Target, a DUF695 domain-containing protein from Empedobacter: MKKIIYLSIIVLTSCHYKNDELKILNNSSSSLCYETVIFNIKDSMYYLGPASDKLATEQIKSPIVKTSIRSKINNEKYNGILYIYFLPCNKREEFWNNTDSIMKKQIDNIKMLKFTEEQLDSIDWLVIYN

Starting binder, an 84-residue minibinder: NDESDEESDEDLEELLKLIDSKSDKRKIKRVFHNIKEAKESIADPKLLKDRLERYINIGKKIADNKDPSKVKYVEKVLRKLANQ

Predicted structure:
Amino acid sequence: MKKIIYLSIIVLTSCHYKNDELKILNNSSSSLCYETVIFNIKDSMYYLGPASDKLATEQIKSPIVKTSIRSKINNEKYNGILYIYFLPCNKREEFWNNTDSIMKKQIDNIKMLKFTEEQLDSIDWLVIYN
Amino acid sequence: NDESDEESDEDLEELLKLIDSKSDKRKIKRVFHNIKEAKESIADPKLLKDRLERYINIGKKIADNKDPSKVKYVEKVLRKLANQ
């Protein structure tokens, strides 16, 4: 009985479902914010991505988007990488004003993760910040 | 909408004429692109409104120089783009 249930779950998830719903979990001890960033290769500039939110400790959120993030990072005008920055929420405006500088420098209290589509698929689109 | 894109590109070109430094022109282009991307991508109307207002304020700061009419013109163009 349990083997059949497990096999059915595996088959359903692998054969008929391609998850592209980004979920972000704050597994740290502090409330924080996340910002997504994408790189436009035509302009050679970093742009703020489609998703941004506040995350309390142990909170998980999915951005509500019109165009899927998978579709966005696969657009040929971008470099195929989703960047996700985690920062204190009171630094969000500074981040927006200085995105290029932040991308070039390691800045205290701002952490960056980056993912290709393949990497997101391998973690089932669940990004965990520790 | 190709017609909306051409009109917004013309608005960007005219806005850039008001900005003297190459660095500030680059920042204005980023603001313009971010407004377009937010409108295409964010479904939650409250998040979209908050995000658009933030970008408009960033654009106003880039234009800030002692000429209130430049700041007001920049705001007008960015709000037009946000409301398209």
């Amino acid at each position: 009985m349990k083997k059949i249930i497990y096999l059915s779950i595996i088959v359903l998830t692998s054969c008929h479902y391609k998850n592209d719903e980004l979920k972000i979990l704050n597994n740290s001890s502090s409330s924080l914010c996340y910002e997504t960033v994408i790189f436009n290769i035509k302009d050679s500039m970093y742009y703020l991505g489609p998703a941004s939110d506040k995350l309390a400790t142990e909170q998980i959120k999915s951005p509500i988007v019109k165009t899927s993030i998978r579709s966005k990072i696969n657009n040929e005008k971008y470099n195929g990488i989703l960047y996700i920055y985690f920062l204190p929420c009171n630094k969000r405006e500074e981040f927006w004003n200085n995105t290029d500088s932040i991308m070039k420098k390691q800045i205290d209290n701002i952490k960056m993760l980056k993912f290709t589509e393949e990497q997101l698929d391998s973690i089932d689109w669940l990004v965990i910040y520790n | 909408n190709d017609e909306s894109d051409e009109e917004s590109d013309e608005d960007l070109e005219e806005l850039l004429k008001l900005i003297d430094s190459k660095s500030d022109k680059r920042k204005i282009k980023r603001v313009f692109h971010n407004i377009k991307e937010a409108k295409e991508s964010i479904a939650d109307p409250k998040l979209l409104k908050d995000r658009l207002e933030r970008y408009i304020n960033i654009g106003k700061k880039i234009a800030d120089n002692k000429d209130p009419s430049k700041v007001k013109y920049v705001e007008k163009v960015l709000r037009k783009l946000a409301n398209q």

The site combines the target's Y47, L48 and P50, a loop from I64 to T67, and nearby K72, Y78 and W96. The binder meets it with its second and third helices and the loop between them. All structures and binding effects here are model predictions, so experiments might disagree. Each mutant is compared with the parent sequence, the best design so far.

## E37I and R54Q

Q: Binder E37 pairs with target K72 and K77 and hydrogen-bonds to Y78, while binder R54 rests on target W96. How do E37I and R54Q together affect affinity?

A: There is no discernible predicted effect. I37 gives up the polar contacts and only grazes the target around Y47, while Q54 stays on W96.

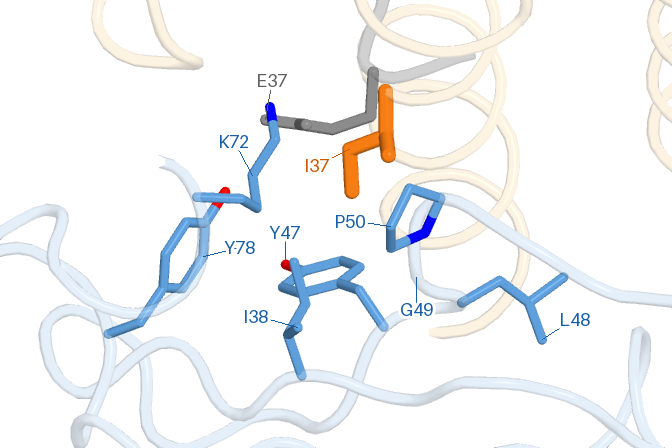
E37I near target Y47, K72 and Y78, with the old side chain gray, the new one orange and target residues blue. Each close-up shows one of several predicted models, with close polar atoms joined by dashes; some don't hold up in repeat predictions, and the text doesn't count them.

## R26Y and R54I

Q: Binder R26 has no steady partner, and R54 lies on target W96. Can I order R26Y with R54I without losing binding?

A: Predicted binding holds steady. Y26 brushes target M45, and I54 sits against E93 and W96, which seems to accept varied partners.

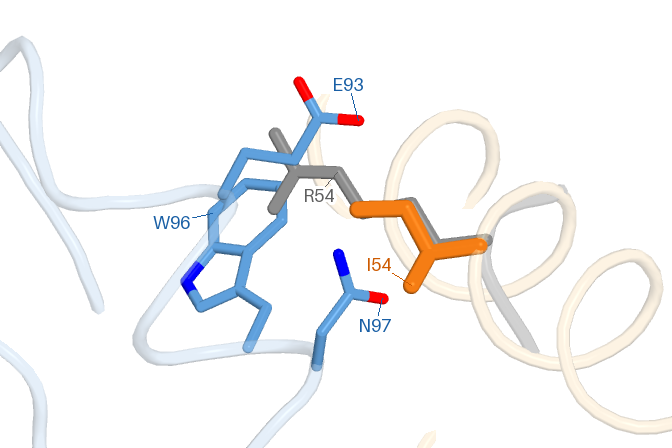
R54I near target E93 and W96, with the old binder laid onto the new pose.

## S41Y

Q: Binder S41 nestles against target P50 and hydrogen-bonds to K72 and, backbone to backbone, K66. What's the verdict on S41Y?

A: Unfavorable: predicted binding weakens, and no reliable bound arrangement emerges. The ring may not fit serine's space.

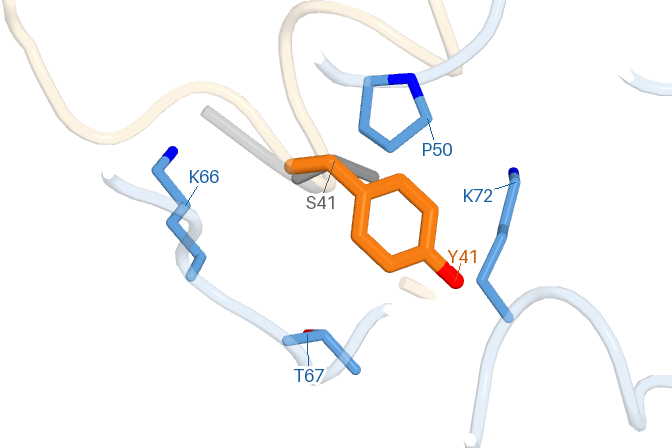
S41Y near target P50, K66 and K72.

## E40Q

Q: The backbone of binder E40 hydrogen-bonds to target T67. Does E40Q reduce affinity?

A: No, predicted affinity stays about level. Q40 keeps that bond, which needs no particular side chain, and adds one to target K72.

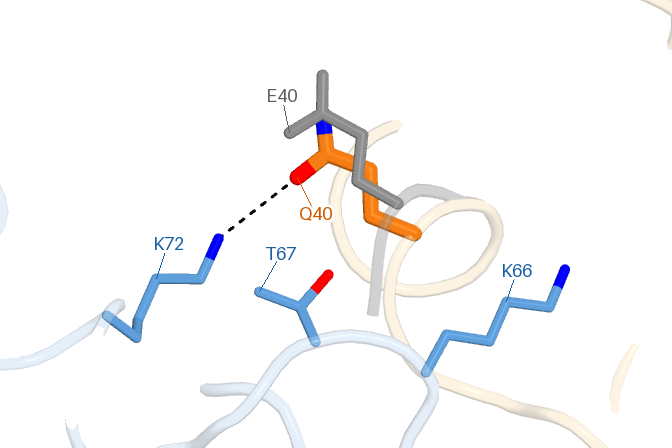
E40Q near target T67 and K72.

## R51V and I58V

Q: On the third helix, binder R51 skims target G49 and S52, and I58 skims N97. Good or bad for binding: R51V with I58V?

A: Bad, the model predicts, and the binder's placement becomes uncertain. Such light contacts don't explain the drop, and neither mutation is tested alone.

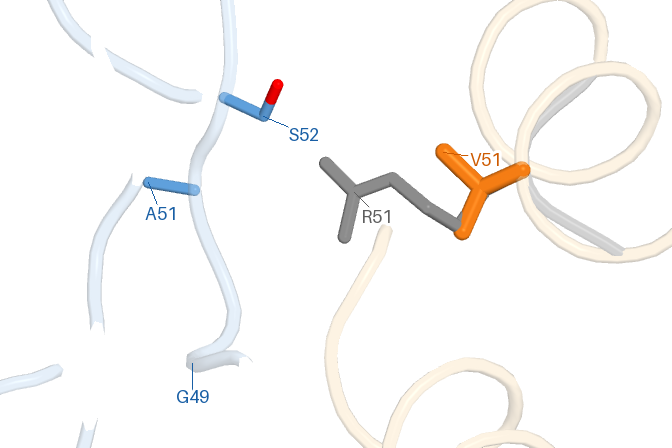
R51V near target G49 and S52, with the mutant laid onto the earlier design's pose.

## S41L

Q: Binder S41 sits among target P50, K66 and K72. How does binding shift, if at all, with S41L?

A: Predicted binding shifts downward, with no dependable pose. Leucine is bulkier and lacks serine's hydroxyl, and either could matter.

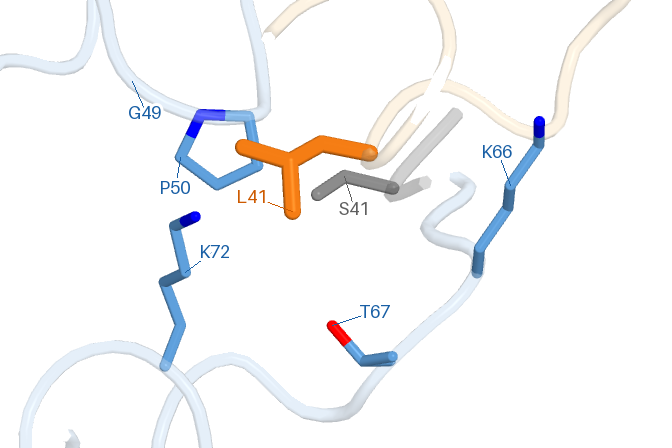
S41L near target P50, K66 and K72.

## H33G

Q: Binder H33, in the second helix, leans on target Y47. What does H33G do to affinity?

A: Predicted affinity increases, and this mutant becomes the parent sequence. G33 hardly reaches Y47, but binder E37 now settles against target I38 and Y47. Glycine usually destabilizes helices, yet here it may let the helix sit closer.

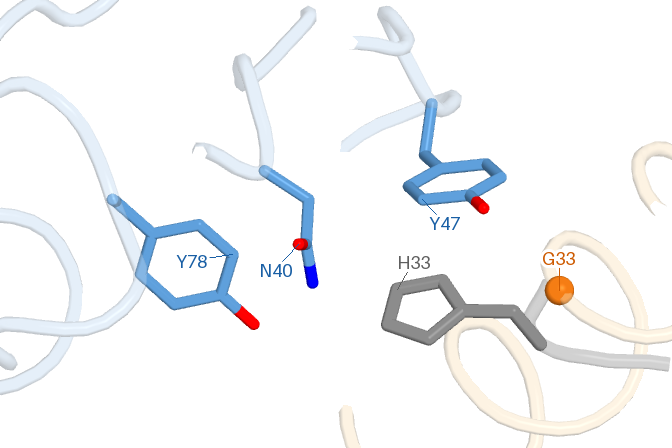
H33G near target Y47 and Y78.

## S41D with G33

Q: Binder S41 still touches target P50 and hydrogen-bonds to K72. Can I safely order S41D?

A: Predicted binding holds steady, so serine stays. D41 keeps the P50 contact, forms a salt bridge with K72 and bonds to the K66 backbone. Aspartate may be just short enough.

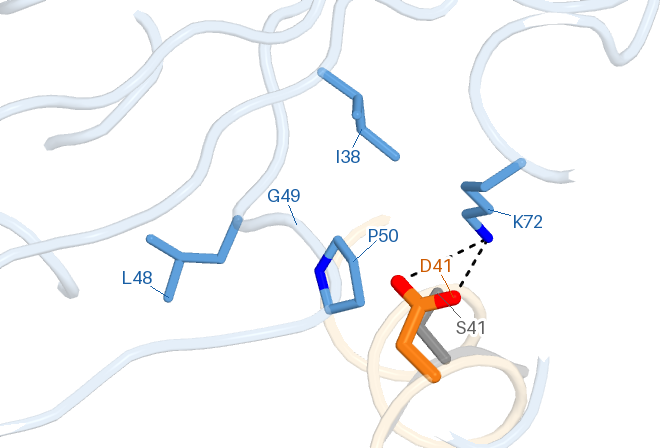
S41D near target P50 and K72.

## G33W

Q: Binder G33 only grazes target Y47. What's the verdict on G33W?

A: Unfavorable: modelled binding is weaker, and the pose is unresolved. Tryptophan probably crowds the space that glycine opened.

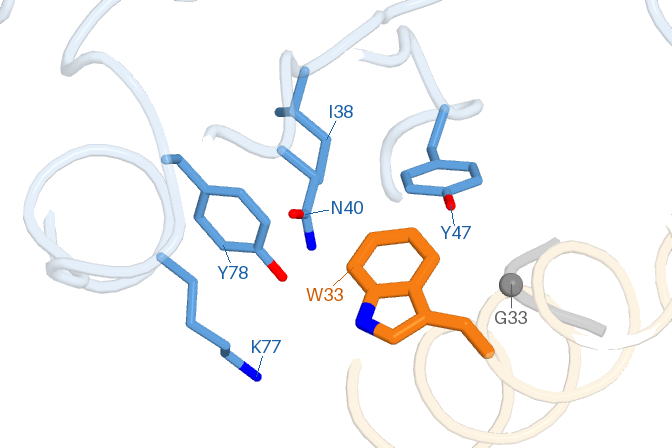
G33W near target I38, Y47 and Y78.

## N34W

Q: Binder N34 lightly touches target Y47 and L48. Does N34W reduce affinity?

A: Yes, predicted affinity falls, and the model cannot place the binder reliably. A light contact need not mean room for a large ring.

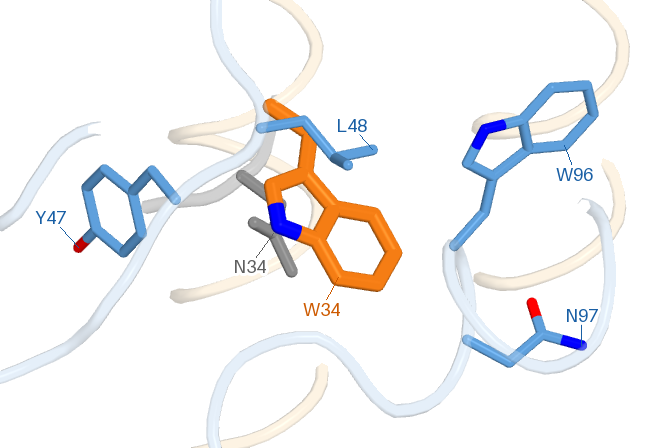
N34W near target Y47, L48 and W96.

## S41E

Q: Binder S41 lies against target P50, with its hydrogen bond to K72. Good or bad: S41E?

A: Very bad: predicted binding drops sharply, with no trustworthy pose. Glutamate has the same charge as the tolerated aspartate, so its extra length is the likely problem.

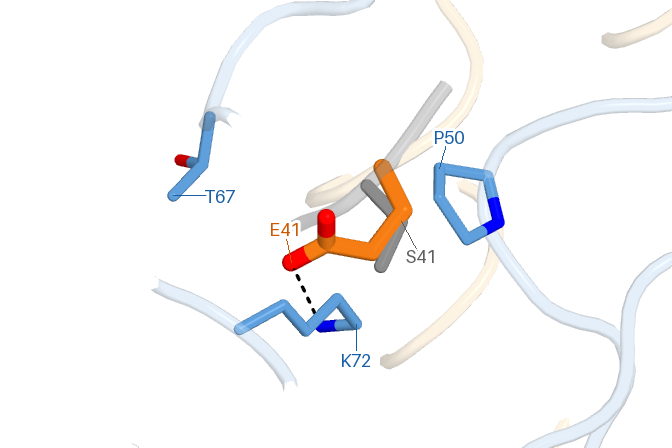
S41E near target P50, T67 and K72.

## G33S

Q: Binder G33 makes only glancing contact with target Y47. How does binding shift with G33S?

A: It shifts downward in the prediction, leaving the pose in doubt. Histidine, tryptophan and serine all trail glycine, suggesting that even a small side chain gets in the way.

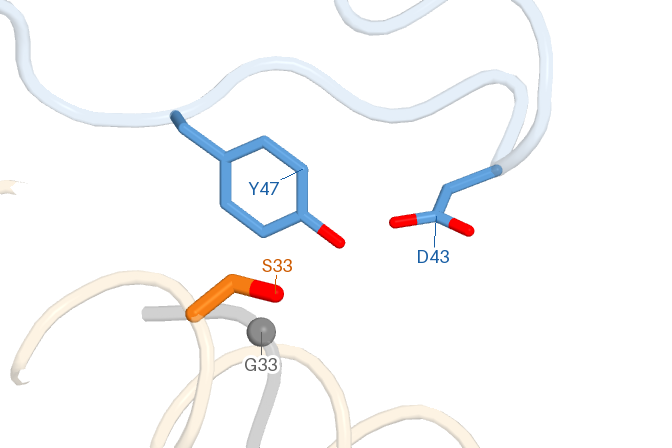
G33S near target D43 and Y47.

## E37Y

Q: Binder E37 touches target I38 and Y47, pairs with K72 and hydrogen-bonds to Y78. How does E37Y affect affinity?

A: Predicted affinity increases greatly, and this becomes the parent sequence. Y37 spreads across target I38, Y47, L48, G49, K72 and Y78, hydrogen-bonding to the G49 backbone. Binder I42 also meets target P50, and binder L47 meets target A51 and S52. Covering this largely nonpolar patch apparently outweighs the lost salt bridge.

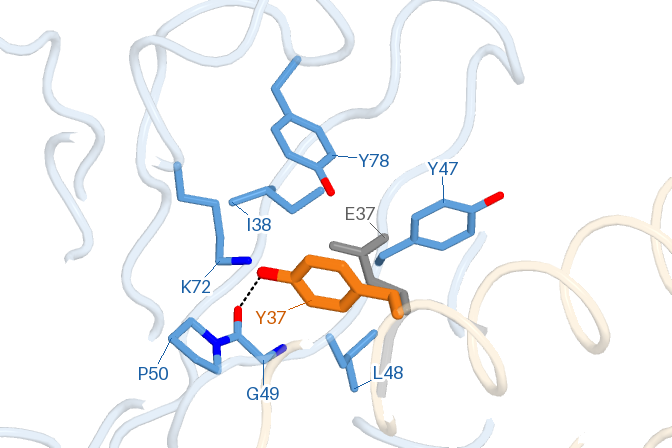
E37Y near target I38, Y47, G49 and Y78.

## S41D with Y37

Q: Binder S41 retains its contacts with target P50 and K72. Can I order S41D on this parent sequence without losing binding?

A: Predicted binding holds steady, and serine is kept. D41 pairs with target K72, touches V65 and bonds to the K66 backbone. Binder Y37 trades its hydrogen bond with G49 for one with K72, so gains and losses may cancel.

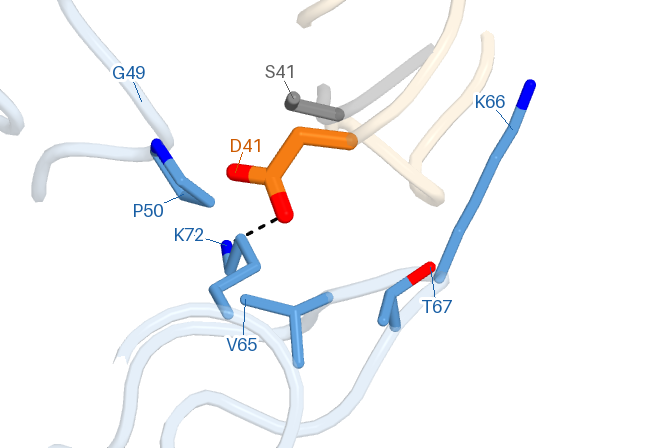
S41D near target V65, K66 and K72.

## L47A

Q: Binder L47, in the third helix, rests on target A51 and S52. What's the verdict on L47A?

A: Indifferent: no real change is predicted, and leucine stays. A47 has no lasting target contact, so that packing seems dispensable.

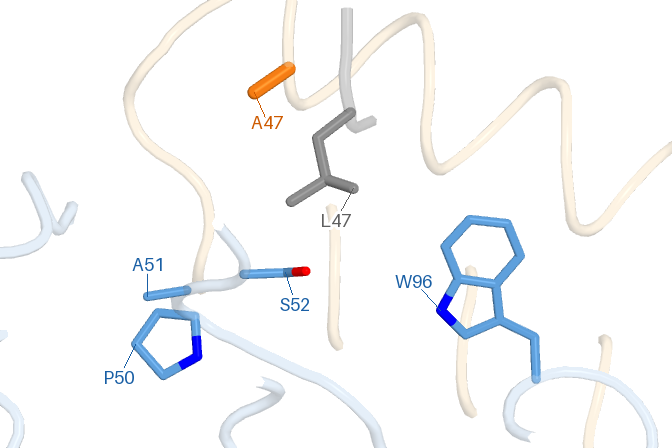
L47A near target A51 and S52.

## Y37I and I42Y

Q: Binder Y37 covers the target patch around Y47, and loop residue I42 touches target P50. Does Y37I with I42Y reduce affinity?

A: No, predicted affinity rises greatly, and both mutations enter the parent sequence. I37 sits on target I38, Y47 and G49, while Y42 lies on A51. Binder K29, R30 and N34 gain contacts with target D43, Y47 and L48, respectively. The helix may seat better, but neither mutation can be credited alone.

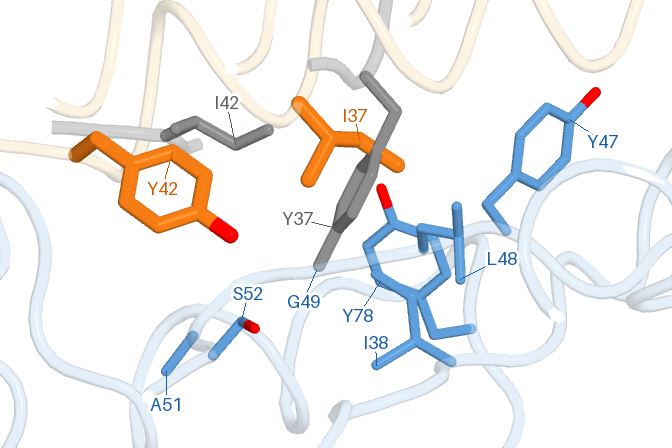
Y37I and I42Y near target I38, Y47, G49 and A51.

## S41D with I37 and Y42

Q: Binder S41 touches target P50 and bonds to the K66 backbone. Good or bad here: S41D?

A: Bad, by the prediction, so serine stays. D41 keeps both contacts and adds a salt bridge to target K72, while binder R30 leaves target M45 and bonds to the N97 backbone. The contacts don't clearly explain why a previously neutral mutation now hurts.

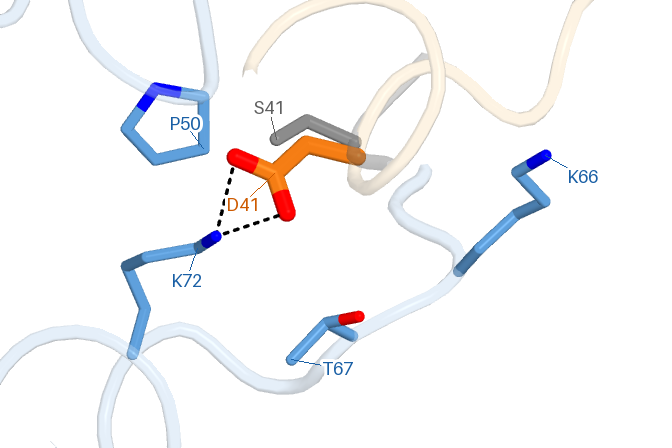
S41D near target P50, K66 and K72.

## What this target wants

The best design carries H33G, E37I and I42Y. Its predicted binding is far stronger than the start's, and its interface is modelled with confidence.

Final sequence: NDESDEESDEDLEELLKLIDSKSDKRKIKRVFGNIKIAKESYADPKLLKDRLERYINIGKKIADNKDPSKVKYVEKVLRKLANQ

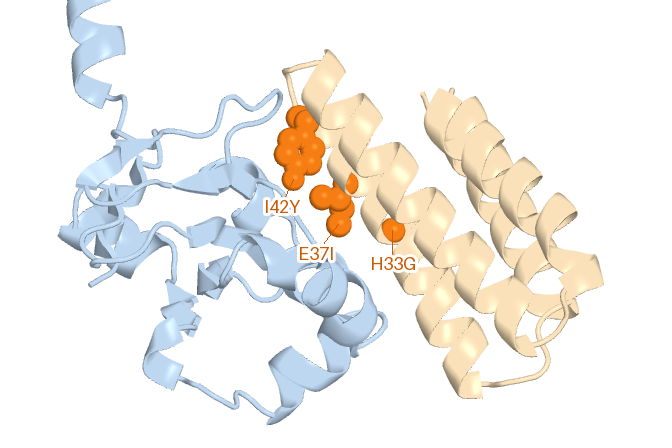
The final complex, with the target pale blue, the binder pale orange and side chains that differ from the start as orange spheres.

The predictions favor glycine at binder position 33, beside target Y47, and a hydrophobic side chain at 37, over target I38, Y47 and G49. With G33 in place, tyrosine at 37 does well, and isoleucine paired with Y42 does better still.

They also favor serine at 41, against target P50, in a stretch where the backbones of binder K39, E40, S41 and A43 hydrogen-bond to the target's I64 to T67 loop. On the other flank, binder R51, R54 and I58 surround target W96, while N34 and Y55 contact target L48. Position 54 and the leucine at 47 appear flexible in what they accept.

The changes to avoid, in these models, are larger side chains at 33 and 41, tryptophan at 34, and the R51V and I58V pair. Adding a salt bridge from position 41 to target K72 brings no predicted gain, so fit appears to matter more there than charge.